Improving an antibody Fv against a DUF7674 domain-containing protein

The target is a DUF7674 domain-containing protein from Paenibacillus, and the sequence shown may be only one domain of it. The binder is an antibody Fv: a heavy chain variable domain (HC) paired with a light chain variable domain (LC). Every structure and every outcome below comes from computation, with no experiment behind it, so whether any of these designs really binds is unknown.

Target: MELNQEFLGHVFFGDEVATYVEGLLRENDDTEQIENFFNFFEWMATQTSLYIVQVLSTTILYDLGGYTYILQKAQSYMKPHTKRLSQEIEDLHSGKYFS

Starting design: VH: QVQLQQSGAELARPGASVKLSCKASGYTFTEYDMSWVKQRTGQGLEWIGENSIYDDKIYHNEKFRGKATLTADKSSSTAYVQLSSLTSEDSAVYFCARRKRLGALDYWGQGTLVTVSA VL: DVLMTQTPLSLPVSLGDQASISCRSSQSLLHEYVPQTLEWYLQKPGQSPKLLIYKASNRASGVPDRFSGSGSGTDFTLKISRVEAEDLGVYYCFQTLKYPLTFGGGTKLEIK

Residues are numbered sequentially along each chain, not by an antibody numbering scheme. The target's site is mostly helical, with a loop at Tyr67. In the starting model, HC covers the stretch from Gly65 to Gln72. In its first binding loop, HC Glu31 forms a salt bridge with the target's Arg26, and HC Tyr32 hydrogen-bonds to Tyr67. In the third loop, HC Arg101 pairs with Glu90 and hydrogen-bonds to Gly65 and Gly66, while HC Leu102 rests against Tyr62, Gly65 and His93. The first loop of LC lies over Ser57, Thr58, Tyr62, Leu85, Glu88, Ile89 and Leu92. LC Lys55 pairs with Asp63, and LC Tyr99 meets His93. Each step below starts from the working design, meaning the best one so far.

We begin in the third loop of LC. For the variant with arginine in place of LC Lys98, the predicted strength of binding persists, so the working design stays as it is. Lysine lies against the target's Tyr97, and arginine finds no lasting partner. The charge is the same in both, and the lost contact probably contributes little.

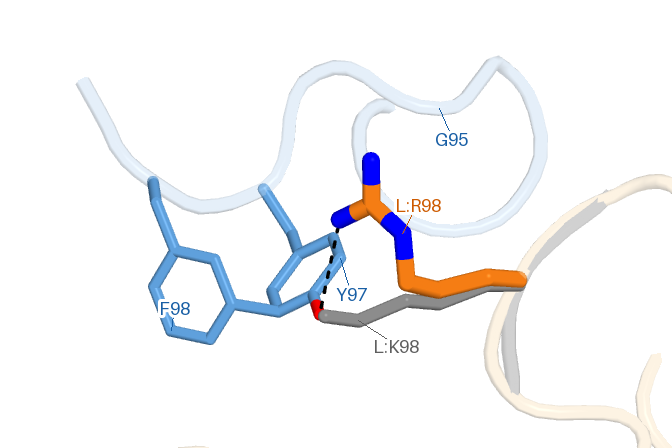
Arginine in place of LC Lys98, with the target's Gly95, Tyr97 and Phe98; the old side chain is gray, the new one orange and the target's residues blue. Dashes in these pictures mark polar contacts in a single prediction; only those that persist from model to model count as bonds in the text.

Next we look at methionine in place of HC Tyr54, phenylalanine in place of HC Arg101 and isoleucine in place of LC Tyr99. Predicted call: reduces binding. The working design is kept. The old residues touch Thr68 and Tyr69, pair with Glu90, and hydrogen-bond to Gln72, Gly65, Gly66 and His93; the model places none of the new side chains reliably. All three are nonpolar, so lost polar contacts are a likely cause, though the step cannot say whose.

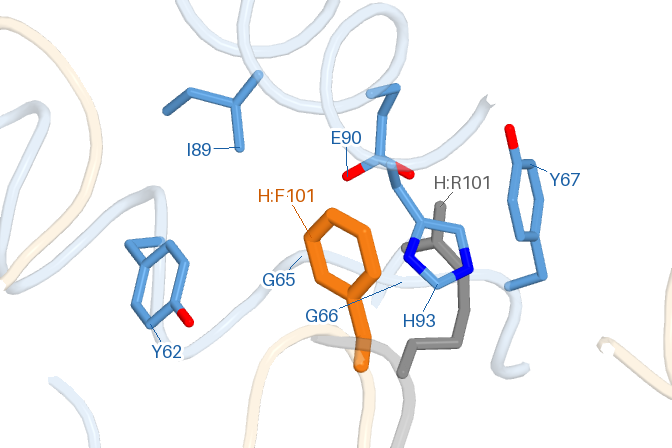
Phenylalanine in place of HC Arg101, with the target's Tyr62, Gly65, Gly66, Tyr67, Ile89, Glu90 and His93.

With threonine in place of HC Asp33, glutamine in place of HC Lys100 and tryptophan in place of LC Lys98, the binder likely ranks alongside the working design, which is retained. Position 33, in the first loop of HC, has no steady partner before or after. Glutamine gives up Gly66 but stays against Tyr67 and adds a hydrogen bond to it. Tryptophan moves from Tyr97 to Leu92. These exchanges plausibly balance out.

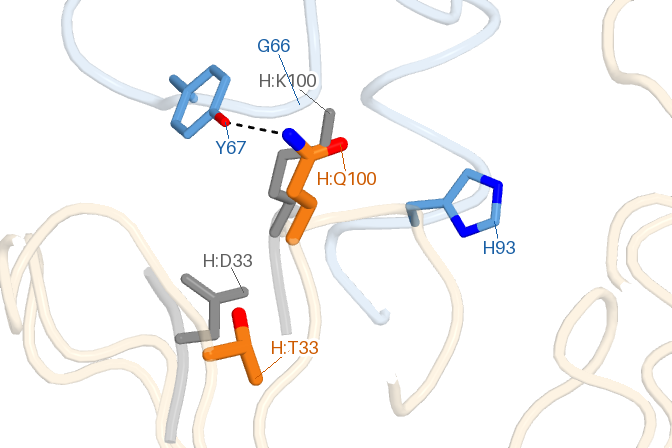
Glutamine in place of HC Lys100 and threonine in place of HC Asp33, with the target's Gly66, Tyr67 and His93.

It seems that the variant with phenylalanine in place of HC Tyr54, threonine in place of HC Tyr59 and valine in place of LC Leu97 binds the target about as strongly as the working design, by prediction, and nothing is carried forward. In the second loop of HC, phenylalanine keeps the contacts with Thr68 and Tyr69 but loses the hydrogen bond to Gln72, since it has no hydroxyl. Position 59 has no steady contact either way, and position 97 gives up only a marginal one with Leu92. LC Lys55 also loses its contact with Tyr62. The aromatic ring at position 54 may matter more than its hydroxyl.

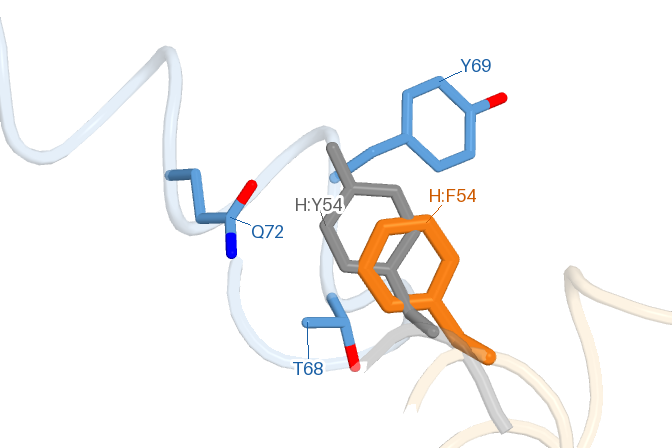
Phenylalanine in place of HC Tyr54, with the target's Thr68, Tyr69 and Gln72.

Here's the takeaway for tyrosine in place of HC Arg101: predicted binding deteriorates. The working design keeps its arginine. That arginine pairs with Glu90, hydrogen-bonds to Gly65 and Gly66 and lies against Gly66 and Thr68, whereas the model has no firm placement for the tyrosine. As the only replacement in this step, it points to the position itself. Losing a positive charge opposite Glu90 is a likely part of the cost.

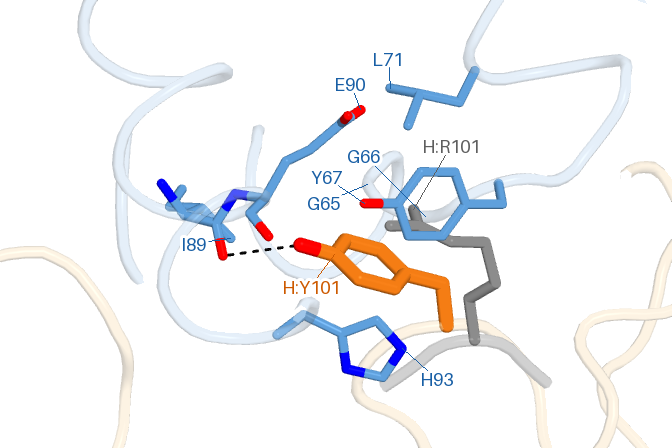
Tyrosine in place of HC Arg101, with the target's Gly65, Gly66, Tyr67, Leu71, Ile89, Glu90 and His93.

Threonine in place of HC Arg101, serine in place of HC Leu102 and valine in place of LC Lys55, on the target: probable impairment. The working design is unchanged. Here the salt bridges to Glu90 and Asp63 are at stake, together with the contacts of HC Leu102 with Tyr62, Gly65 and His93. None of the replacements settles into a dependable position. Two positive charges and one large nonpolar side chain disappear at once, which may explain the fall without dividing the blame.

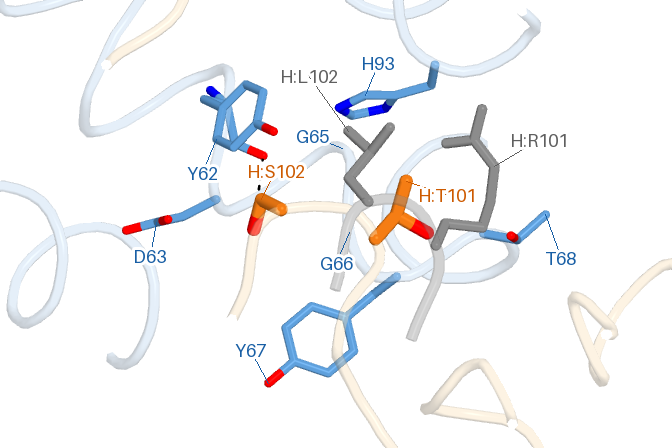
Threonine in place of HC Arg101 and serine in place of HC Leu102, with the target's Tyr62, Asp63, Gly65, Gly66, Tyr67, Thr68 and His93.

For the variant with isoleucine in place of HC Tyr54, arginine in place of HC Lys100 and arginine in place of LC Tyr99, the predicted strength of binding persists. The working design remains. Isoleucine keeps Thr68 but loses Tyr69 and Gln72; the arginine at HC position 100 holds on to Gly66 and Tyr67; the one at LC position 99 leaves His93 for Phe98. Elsewhere, HC Glu31 loses its salt bridge with Arg26, and HC Tyr32 loses its contacts with Tyr67. The contacts alone would suggest a decline, so they do not explain this result.

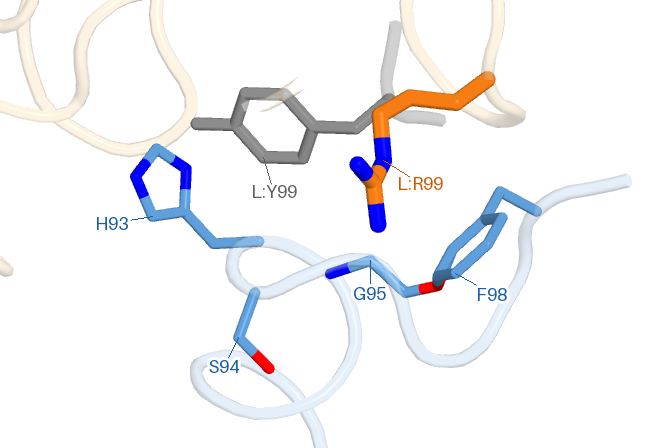
Arginine in place of LC Tyr99, with the target's His93, Ser94, Gly95 and Phe98.

Now we look at serine in place of HC Glu31. Predicted call: reduces binding. The glutamate stays in the working design. It pairs with the target's Arg26 and lies against Tyr67, while the serine has no well-defined place in the model. Serine is small and uncharged, so it cannot replace the salt bridge, which is the likely reason. Some doubt remains, because the previous step loses the same salt bridge without a predicted penalty.

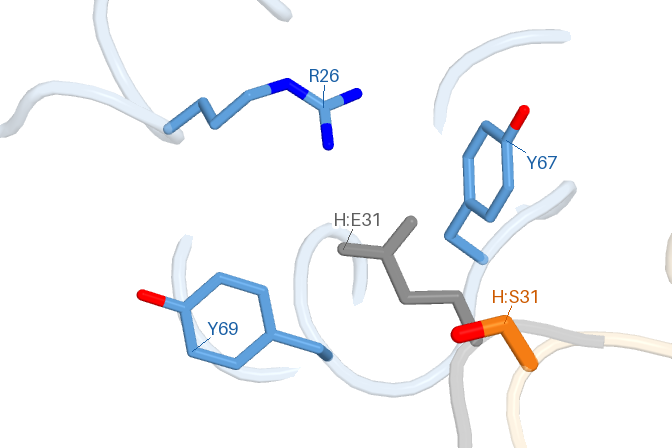
Serine in place of HC Glu31, with the target's Arg26, Tyr67 and Tyr69.

With isoleucine in place of HC Asp55, the binder likely ranks alongside the working design, which goes forward unaltered. Aspartate, in the second loop of HC, has no steady partner on the target, and isoleucine makes only a fleeting contact with Thr68. The position probably lies too far out of the interface to count for much.

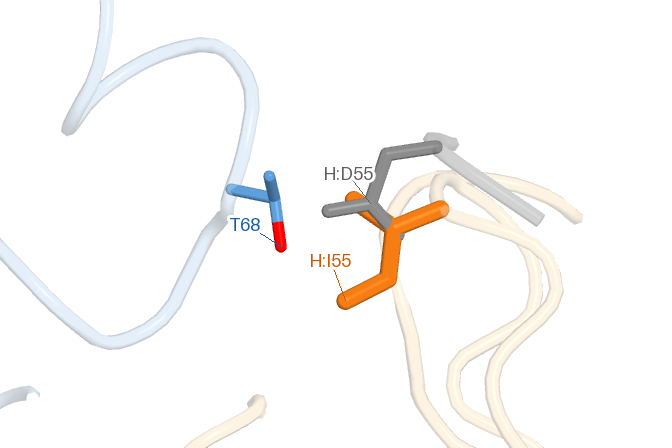
Isoleucine in place of HC Asp55, with the target's Thr68.

It seems that the variant with tryptophan in place of HC Tyr59, methionine in place of LC Pro35 and histidine in place of LC Tyr99 binds the target less strongly than the working design, by prediction. None of the three is kept. HC Tyr59 has no steady contact to lose, but LC Pro35 touches Thr58 and Tyr62, and LC Tyr99 hydrogen-bonds to His93. The model is unsure where all three new side chains go. The contacts do not show which replacement does the harm.

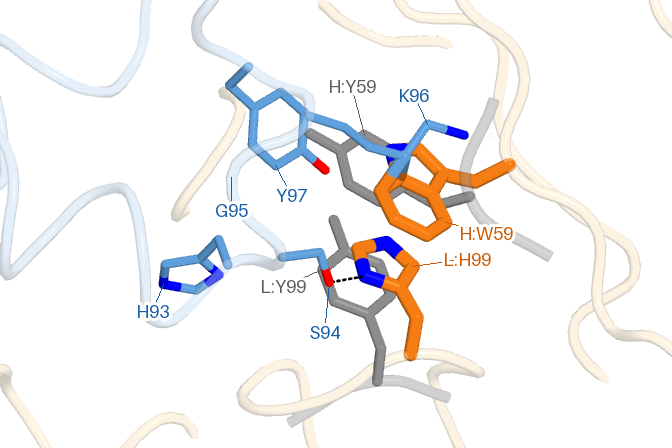
Histidine in place of LC Tyr99 and tryptophan in place of HC Tyr59, with the target's His93, Ser94, Gly95, Lys96 and Tyr97.

Here's the takeaway for isoleucine in place of HC Lys100, aspartate in place of HC Arg101 and glutamine in place of LC Lys98: predicted binding deteriorates. The working design is left alone. The lysines touch Gly66, Tyr67 and Tyr97, and the arginine pairs with Glu90; no replacement has a trustworthy placement. Aspartate would set a negative charge near the negative Glu90, a plausible source of repulsion, but three replacements arrive together.

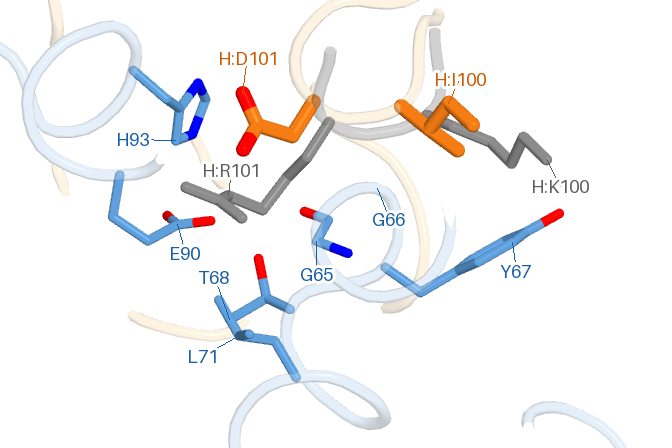
Aspartate in place of HC Arg101 and isoleucine in place of HC Lys100, with the target's Gly65, Gly66, Tyr67, Thr68, Leu71, Glu90 and His93.

Isoleucine in place of HC Lys100, alone, on the target: probable wash. The working design keeps its lysine. Isoleucine lies against Gly66 and Tyr67 just as lysine does, so the charge here is probably dispensable. This also makes isoleucine an unlikely culprit in the previous step and shifts suspicion to the other two replacements.

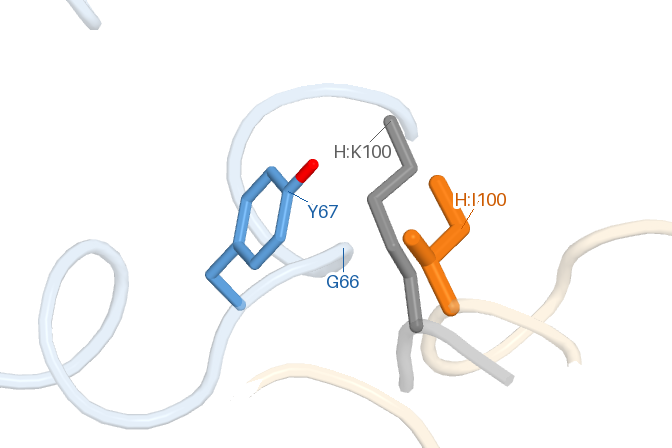
Isoleucine in place of HC Lys100, with the target's Gly66 and Tyr67.

For the variant with tyrosine in place of LC Glu32, the predicted strength of binding persists, and the glutamate remains in the working design. This residue, in the first loop of LC, hydrogen-bonds to Gln54 through its backbone. Tyrosine preserves that bond and adds contacts with Leu50 and Gln54, while HC Arg101 loses its contact with Thr68. A bond made by the backbone depends little on the side chain, which may be why the change is tolerated.

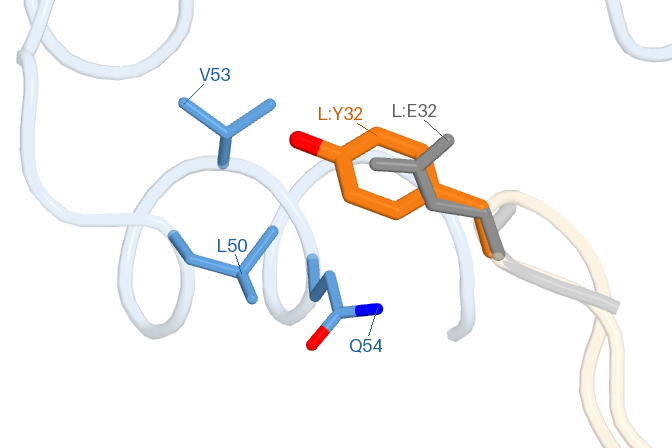
Tyrosine in place of LC Glu32, with the target's Leu50, Val53 and Gln54.

We look at valine in place of HC Tyr54, phenylalanine in place of LC Tyr33 and leucine in place of LC Tyr99. Predicted call: reduces binding. The working design keeps all three tyrosines. They touch Thr68 and Tyr69, then Ser57, Leu85 and Glu88, and finally His93, with hydrogen bonds to Gln72 and His93. The new side chains have no reliable positions. Each replacement removes a hydroxyl, so lost polar contacts may contribute, but the three effects cannot be separated.

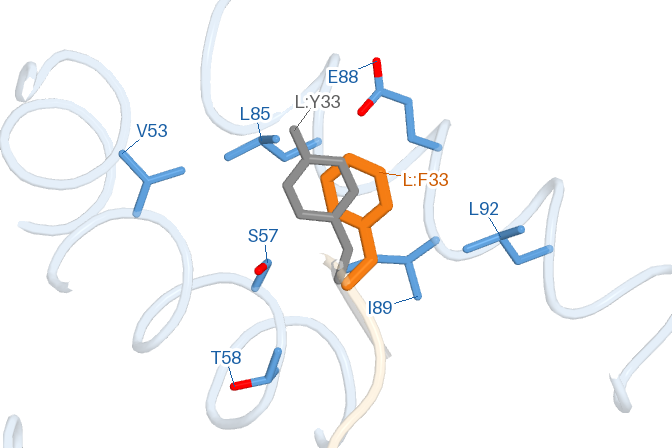
Phenylalanine in place of LC Tyr33, with the target's Val53, Ser57, Thr58, Leu85, Glu88, Ile89 and Leu92.

With phenylalanine in place of LC Leu97, the binder likely ranks above the working design. The phenylalanine is carried forward, and this variant becomes the new working design. Leucine, in the third loop of LC, only grazes Leu92, and phenylalanine shows no steady contact at all in this model. HC Arg101 even loses its contact with Thr68. The contacts do not explain the gain.

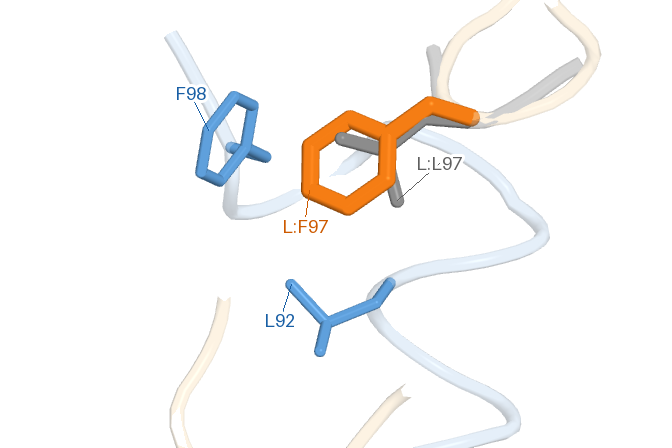
Phenylalanine in place of LC Leu97, with the target's Leu92 and Phe98.

It seems that the variant with phenylalanine in place of HC Lys100, lysine in place of HC Arg101 and isoleucine in place of LC Val34 binds the target far less strongly than the working design, by prediction. The working design, with LC Phe97, stands. HC Lys100 touches Gly66 and Tyr67, HC Arg101 pairs with Glu90 and hydrogen-bonds to Gly65 and Gly66, and LC Val34 touches Tyr62. The model cannot place the new side chains with confidence. Lysine keeps the positive charge, so charge alone may not be enough at position 101, although its two companions cloud the reading.

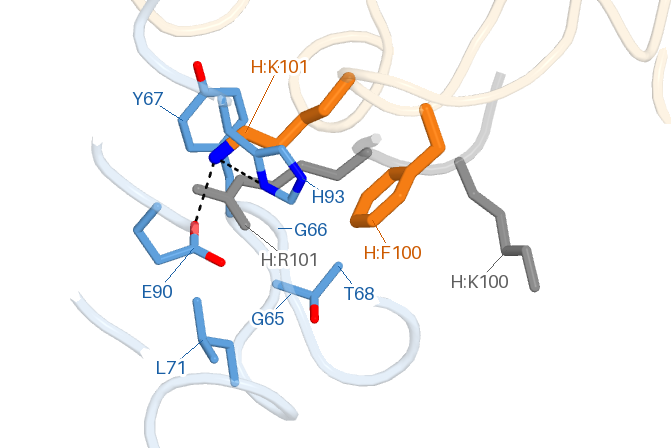
Lysine in place of HC Arg101 and phenylalanine in place of HC Lys100, with the target's Gly65, Gly66, Tyr67, Thr68, Leu71, Glu90 and His93.

Here's the takeaway for glutamine in place of HC Arg101, tyrosine in place of HC Leu102 and methionine in place of LC Phe97: predicted binding deteriorates. The working design is untouched. Glutamine is polar but uncharged, so it cannot form the salt bridge with Glu90, a likely part of the loss. HC Leu102 also has contacts with Tyr62, Gly65 and His93 at risk, and no new side chain is placed with certainty. The shares remain unknown.

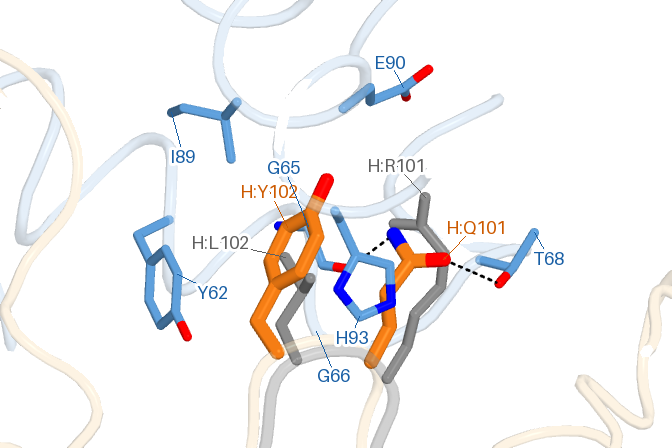
Tyrosine in place of HC Leu102 and glutamine in place of HC Arg101, with the target's Tyr62, Gly65, Gly66, Thr68, Ile89, Glu90 and His93.

Proline in place of LC Glu32, glutamine in place of LC Thr37 and arginine in place of LC Tyr99, on the target: probable improvement, and a large one. All three are carried forward. Proline keeps the backbone hydrogen bond to Gln54 but drops a contact with Leu50, and glutamine only brushes Tyr62, which threonine touches more firmly. Arginine hydrogen-bonds to His93, including its backbone, where tyrosine has no steady contact in the working design. HC Arg101 gains Thr68 and His93, while HC Leu102 gives up Tyr62 and Gly65 for Leu92. The new polar contacts at His93 may help, but no single replacement can claim the gain.

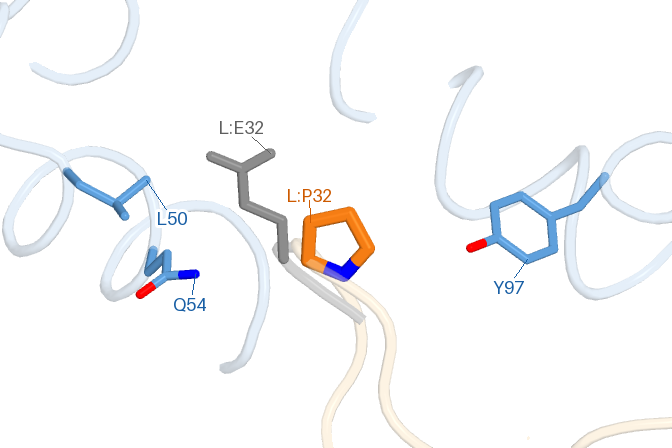
Proline in place of LC Glu32, with the target's Leu50, Gln54 and Tyr97.

The last working design is the best overall, and it is predicted to bind far better than the starting design. It carries four replacements, all in LC: Pro32, Gln37, Phe97 and Arg99.

Final design: VH: QVQLQQSGAELARPGASVKLSCKASGYTFTEYDMSWVKQRTGQGLEWIGENSIYDDKIYHNEKFRGKATLTADKSSSTAYVQLSSLTSEDSAVYFCARRKRLGALDYWGQGTLVTVSA VL: DVLMTQTPLSLPVSLGDQASISCRSSQSLLHPYVPQQLEWYLQKPGQSPKLLIYKASNRASGVPDRFSGSGSGTDFTLKISRVEAEDLGVYYCFQTFKRPLTFGGGTKLEIK

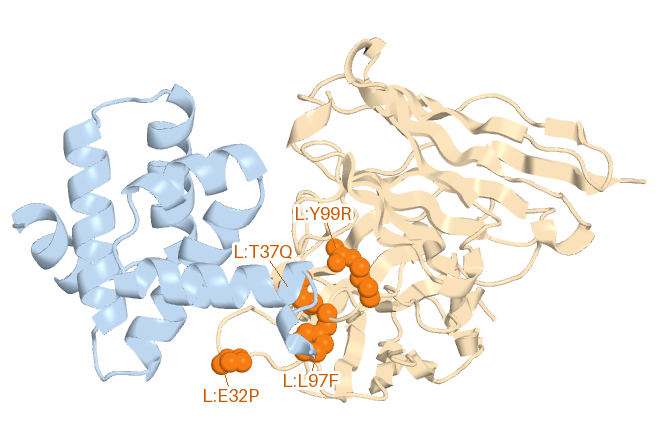
The whole final complex, with the target in pale blue, the binder in pale orange, and the side chains that differ from the start as orange spheres.

What does this target want from a binder? The predictions favor arginine at HC position 101, facing Glu90, Gly65 and Gly66. Every variant that replaces it ranks lower, though only tyrosine is tested alone. They also favor a negative charge at HC position 31, opposite Arg26; serine alone is worse there, yet one combination loses that salt bridge without penalty. HC Leu102 offers a nonpolar surface near His93, but its replacements always come with a change at position 101, so its own share is unknown.

Other positions are more forgiving. At HC position 54, phenylalanine and isoleucine appear in variants that hold level, while methionine and valine appear only in variants that fall, so a large nonpolar or aromatic side chain is a reasonable but unproven choice. HC position 100 needs contact with Tyr67 more than charge: isoleucine alone holds level, as do variants with arginine or glutamine. LC position 98 accepts arginine alone, and tryptophan in company.

In LC, phenylalanine at position 97 is the one clear single gain, for reasons the contacts do not show. Arginine at position 99 can reach His93 and belongs to the best design, but an earlier combination containing it only holds level, so its value may depend on its neighbors. Isoleucine, histidine and leucine there occur only in weaker combinations. Position 32 tolerates tyrosine and accepts proline, probably because its key hydrogen bond comes from the backbone. The merit of glutamine at position 37 is unresolved.

Above all, the predictions advise against disturbing HC Arg101, and against removing the charge at HC Glu31 without good reason.